The site on ribosomal protein S24e from a Nitrososphaerales archaeon posed a problem of mixed chemistry. Its helices, strands and loops placed positively charged arginines and lysines among leucines and isoleucines, so a partner had to accommodate both charge and nonpolar surface. The binder was a nanobody. All structures and binding effects described here were computed, not measured.

Target sequence: MAFEVIEERENPLLNRREVICVFPDGAGKITRADVVKAVSEKFSVPSEQIIPISIKHSHGIRDITATVYIYKNLDDAKRQLPKHIILRLLPKEERKKLLEQQRKPKEEKKQ

Starting nanobody: QVQLQESGGGLVQAGGSLRLSCAASGSISDDDDMTWYRQAPGKQREWVATMLTEHLTVYASSVEGRFTLSRDNAKNTVYLQMNSLKPEDTAVYYCNLKSPYGDYWGQGTQVTVSS

Residues are numbered sequentially along each chain, not by an antibody scheme. Every swap was in the binder, and each variant was compared with the baseline, the best design up to then.

## Variant 1

Ser99Asp, Tyr101Gln and Tyr104His, all in CDR3, ranked far lower than the starting design. Tyr101 had lain against the target's Gly28, Lys29 and Thr31, and Ser99 had made a backbone hydrogen bond with its Arg32. No reliable pose emerged, perhaps because glutamine lacked the ring's broad surface.

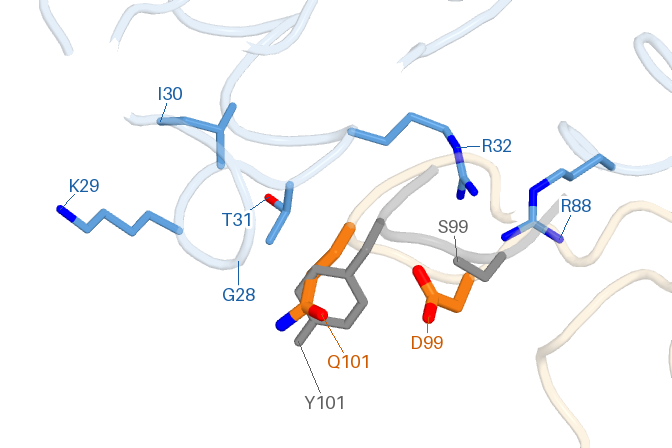
Tyr101Gln and Ser99Asp near target Gly28 to Arg32, with old side chains gray, new ones orange and target residues blue. Here and below, any dashes link polar atoms that lie close in one sampled model; some don't hold up in repeat predictions, and the text doesn't count them.

## Variant 2

Thr57Asn in CDR2 with Pro100Ile in CDR3 underperformed in silico. Asn57 kept only the backbone hydrogen bond to the target's Gln102. Ile100 still bonded to the backbone of target Arg32, but the binder's Gly102 lost its bond to that arginine, possibly because the loop relaxed without proline.

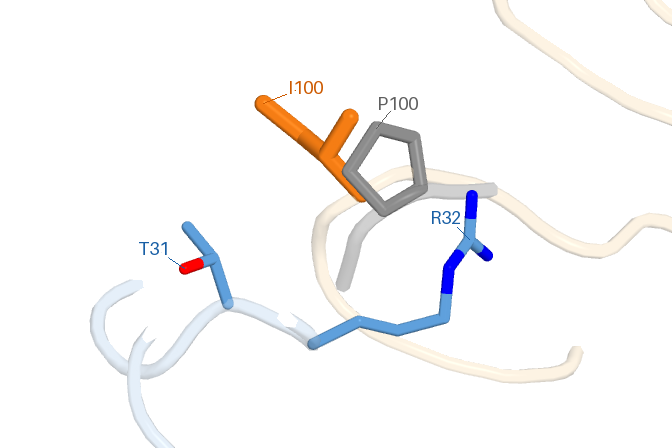
Pro100Ile beside target Thr31 and Arg32.

## Variant 3

Thr53Val in CDR2 and Asp103Ala in CDR3 were expected to reduce affinity sharply. Thr53 had hydrogen-bonded to the target's Arg95, while Asp103 had formed a salt bridge with its Arg32 and hydrogen bonds with the backbone of its Ile55. Both replacements were nonpolar, and the complex could not be modelled with confidence.

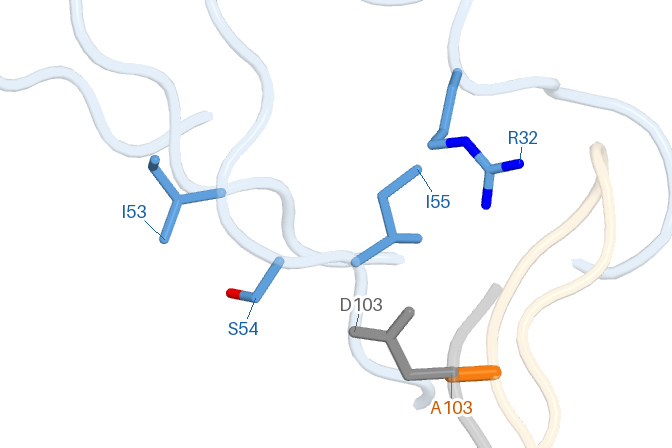
Asp103Ala with target Arg32, Ile53, Ser54 and Ile55.

## Variant 4

Thr57Asn, now with Lys98Trp in CDR3, ranked higher and became the baseline. Lys98 had held a positive charge close to the target's Arg32 and Arg88. Tryptophan removed that repulsion and packed against both arginines and target Ile53, while the binder's Asp33 gained a salt bridge to target Arg95. Asn57 made no lasting contact, so the ring was the likelier source of the gain.

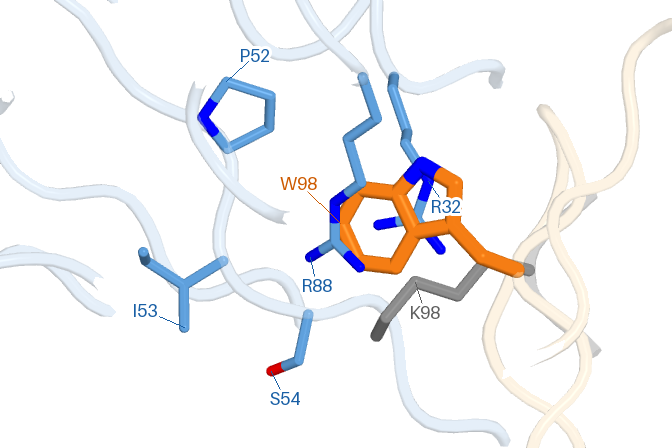
Lys98Trp among target Arg32, Pro52, Ile53, Ser54 and Arg88.

## Variant 5

Leu52Met in CDR2 and Pro100Tyr outperformed the baseline in silico and were carried forward. Met52 gave up a backbone hydrogen bond to target Arg95 but added the target's His84 to its packing partners, Leu87 and Arg88. Tyr100 reproduced proline's contacts with target Thr31 and Arg32. Trp98 spread onto the target's Pro52 and Ile55, suggesting a closer fit of CDR3, though neither swap could be credited alone.

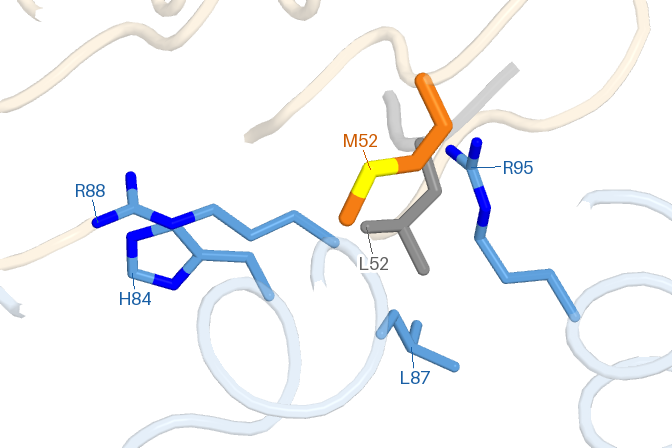
Leu52Met near target His84, Leu87, Arg88 and Arg95.

## Variant 6

Met52Ile with Trp98Lys ranked far worse. No dependable pose remained. Restoring lysine removed a ring that had reached from the target's strand to its Arg88, and presumably brought back the repulsion, although the branched Ile52 may also have fitted poorly.

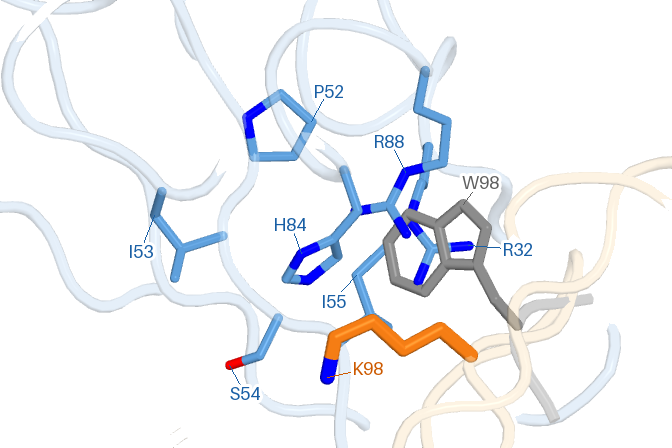
Trp98Lys with target Arg32, Pro52 to Ile55, His84 and Arg88.

## Variant 7

Thr53Trp and Val58Leu in CDR2, with Gly102Leu in CDR3, were expected to hurt considerably. Trp53 only grazed the target. Leu58 traded target Leu99 for His84, and Leu102 settled against the target's Ile55 and His57. Trp98 lost its contact with that same Ile55, so added bulk may have displaced better packing.

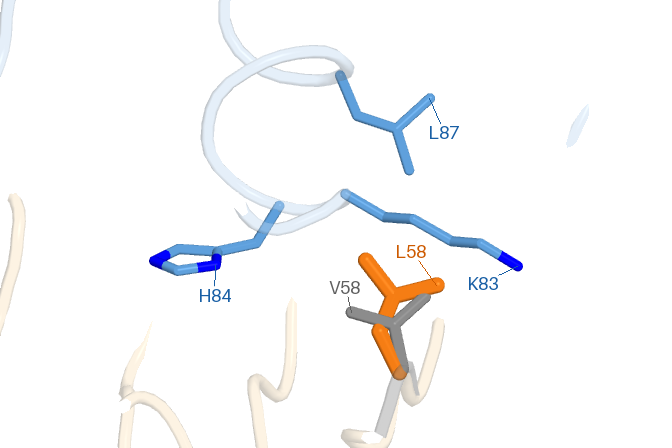
Val58Leu near target Lys83, His84 and Leu87, with the old binder laid onto the new pose.

## Variant 8

Asp30Pro in CDR1, Ser99His and Asp103Thr underperformed badly in silico. Pro30 lost a marginal contact with target Lys92, and His99 kept the backbone bond to target Arg32. Thr103 still hydrogen-bonded to the target's Ile55 but no longer packed on the strand or bonded to its His57. Tyr101 also lost its bond to that histidine, suggesting a loosened CDR3.

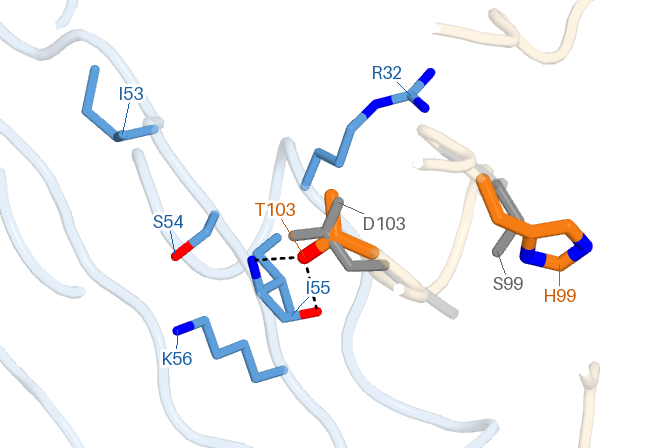
Asp103Thr and Ser99His with target Arg32 and Ile53 to Lys56.

## Variant 9

Asp33Ser in CDR1, Met52Leu and Val58Ile were expected to enhance affinity, and formed the next baseline. Ser33 surrendered the salt bridge to target Arg95, but the backbones of the binder's Leu52 and Asp31 now bonded to that arginine. Ile58 packed on the target's His84 instead of its Leu87 and Leu99, and Trp98 reached target Leu89. Together these changes apparently outweighed the lost charge pair.

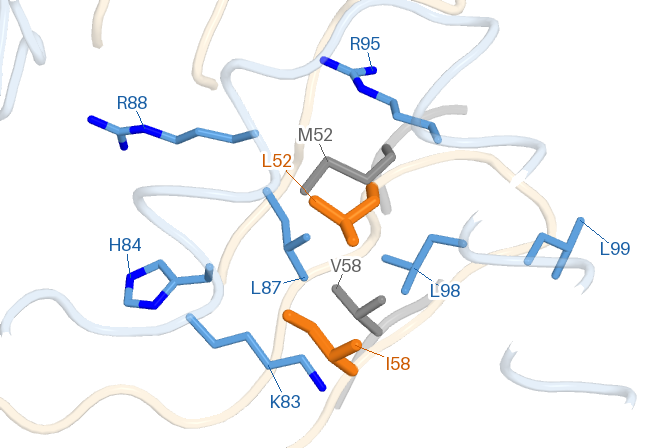
Met52Leu and Val58Ile near target Lys83, His84, Leu87, Arg88 and Arg95.

## Variant 10

Thr35Ser in CDR1 with Tyr104Pro ranked much lower. Thr35 had merely brushed the target's His84, whereas Tyr104 had both packed on and hydrogen-bonded to its His57. Neither replacement held a contact, and the pose shifted, costing packing at the binder's Thr50, Leu56 and Trp98. Proline may have distorted the end of CDR3 as well as removing the ring.

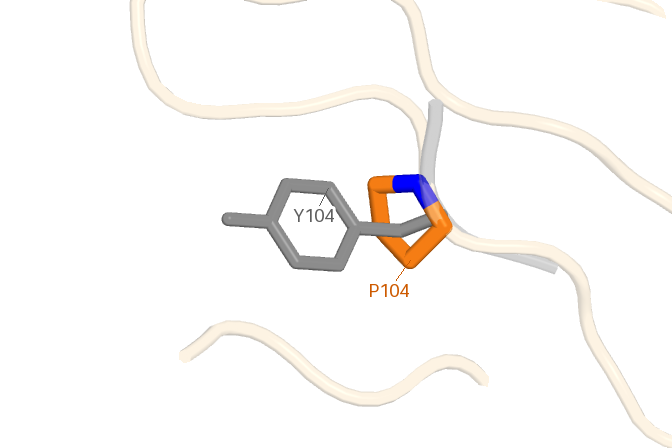
Tyr104Pro with the old binder laid onto the new pose and no target residue near enough to draw.

## Variant 11

Ser99Ala and Tyr104Trp ranked about level with the baseline, which stayed in place. Ala99 preserved the backbone bond to target Arg32, which needed no hydroxyl. Trp104 lost the hydrogen bond to the target's His57 but still packed there, suggesting that another ring could serve.

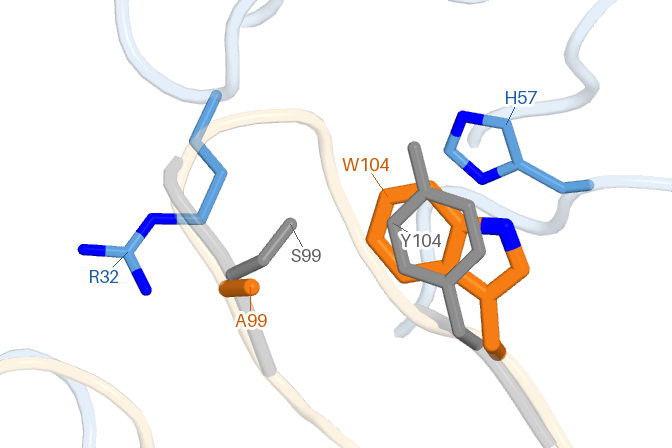
Tyr104Trp and Ser99Ala with target Arg32 and His57.

## Variant 12

Thr53Ser, Ile58Arg and Tyr101Pro were expected to reduce affinity greatly. No trustworthy pose was found. The old side chains had packed on the target's Arg95, His84 and Gly28 to Thr31, respectively. Losing that surface while adding a positive charge near a basic helix was a plausible cause.

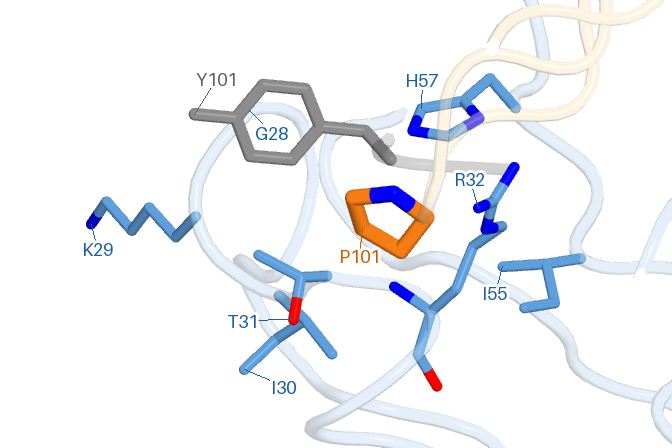
Tyr101Pro near target Gly28 to Arg32 and His57, with the variant laid onto the earlier pose.

## Variant 13

His55Lys in CDR2 and Tyr100Asn ranked worse. Lys55 packed on the target's Leu99, which histidine had hardly reached. Asn100 kept the backbone bond to target Arg32 but left its Thr31, and Trp98 lost the target's Ile55 and Leu89. The tyrosine may therefore have helped seat the surrounding loop.

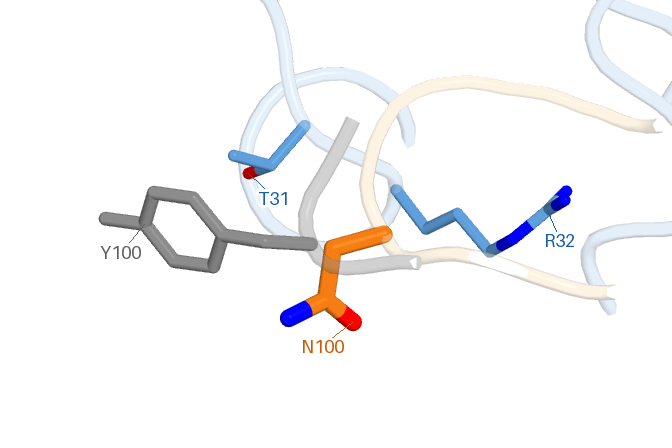
Tyr100Asn beside target Thr31 and Arg32.

## Variant 14

Asp31Phe in CDR1, Ile58Thr and Tyr101Asn underperformed by a wide margin in silico. Asp31 had bonded through its backbone to target Arg95, and the other two had packed on the target's His84 and Gly28 to Thr31. The pose became uncertain, as it had with each earlier replacement of Tyr101.

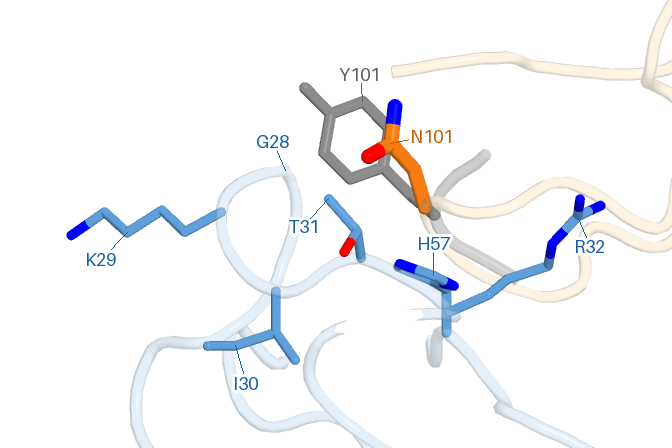
Tyr101Asn near target Gly28 to Arg32 and His57, with the variant laid onto the earlier pose.

## Variant 15

Ser33Arg with Asp103Asn ranked far lower. The model gave no credible pose. Ser33 had sat at the fringe of the target's Arg88 and Arg95, where another arginine would probably be repelled. Asn103 kept the shape of aspartate but not its charge, so both swaps made the binder more positive against a basic site.

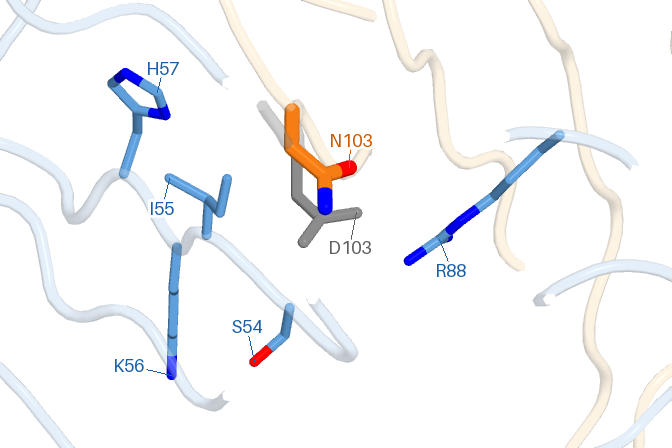
Asp103Asn near target Ser54 to His57 and Arg88, with the variant laid onto the earlier pose.

## Variant 16

Asp103Ser and Tyr104Phe were expected to hurt severely. They removed the carboxylate beside the target's Ser54 and Ile55 and the hydroxyl near its His57, leaving no well-defined pose. Because a different ring at position 104 had been tolerated in variant 11, suspicion fell mainly on the loss of Asp103.

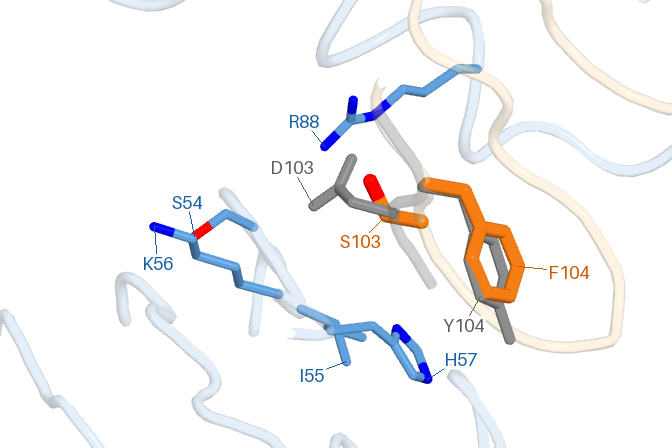
Asp103Ser and Tyr104Phe near target Ser54 to His57, with the variant laid onto the earlier pose.

## Variant 17

Leu56Val in CDR2 with Asp103Phe ranked much worse. Leu56 had packed on the target's Arg95, Leu98 and Leu99, which the shorter valine might not span, and phenylalanine offered no side-chain hydrogen bond to the target's strand. Without a convincing pose, the two effects could not be separated.

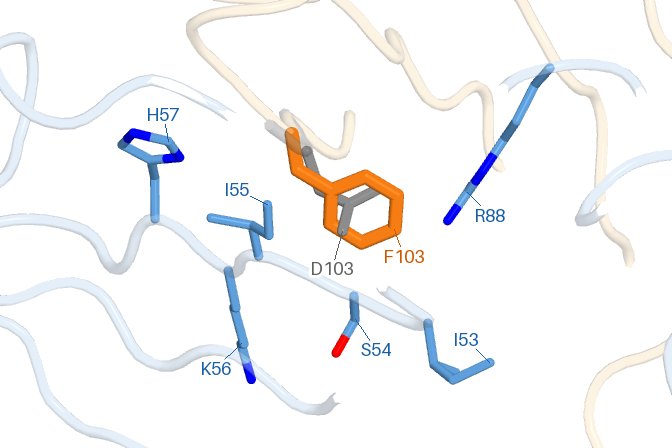
Asp103Phe near target Ile53 to His57, with the variant laid onto the earlier pose.

## What the site asked of a binder

Variant 9 was the best design overall. It carried Asp33Ser, Thr57Asn, Val58Ile, Lys98Trp and Pro100Tyr, ranked far above the start, and had a confidently predicted interface.

Final nanobody: QVQLQESGGGLVQAGGSLRLSCAASGSISDDDSMTWYRQAPGKQREWVATMLTEHLNIYASSVEGRFTLSRDNAKNTVYLQMNSLKPEDTAVYYCNLWSYYGDYWGQGTQVTVSS

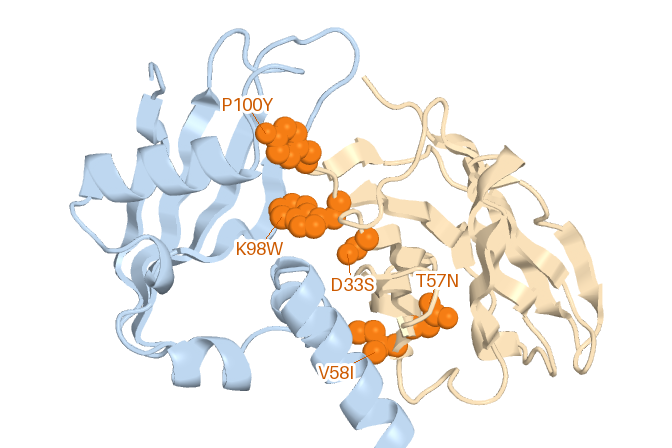
The final complex, with the target pale blue, the binder pale orange and side chains that differ from the start as orange spheres.

The predictions favored a CDR3 rich in aromatic rings: Trp98 between the target's Arg32 and Arg88, Tyr100 on its Thr31, Tyr101 along its Gly28 to Thr31 loop, and tyrosine or tryptophan at 104 against its His57. They also favored Asp103 at the target's strand. Every variant that replaced Tyr101 or Asp103 ranked far lower, though always with other swaps present. Position 99 bonded through its backbone and accepted serine or alanine.

Along the target's helical surface, the predictions favored medium-sized nonpolar side chains at binder positions 52, 56 and 58, with framework Tyr37 and Trp47 meeting target His84. A salt bridge from position 33 appeared dispensable. The changes to avoid, on this computed evidence, were positive charge near the target's arginines, proline at 101 or 104, and small polar residues in place of the CDR3 rings.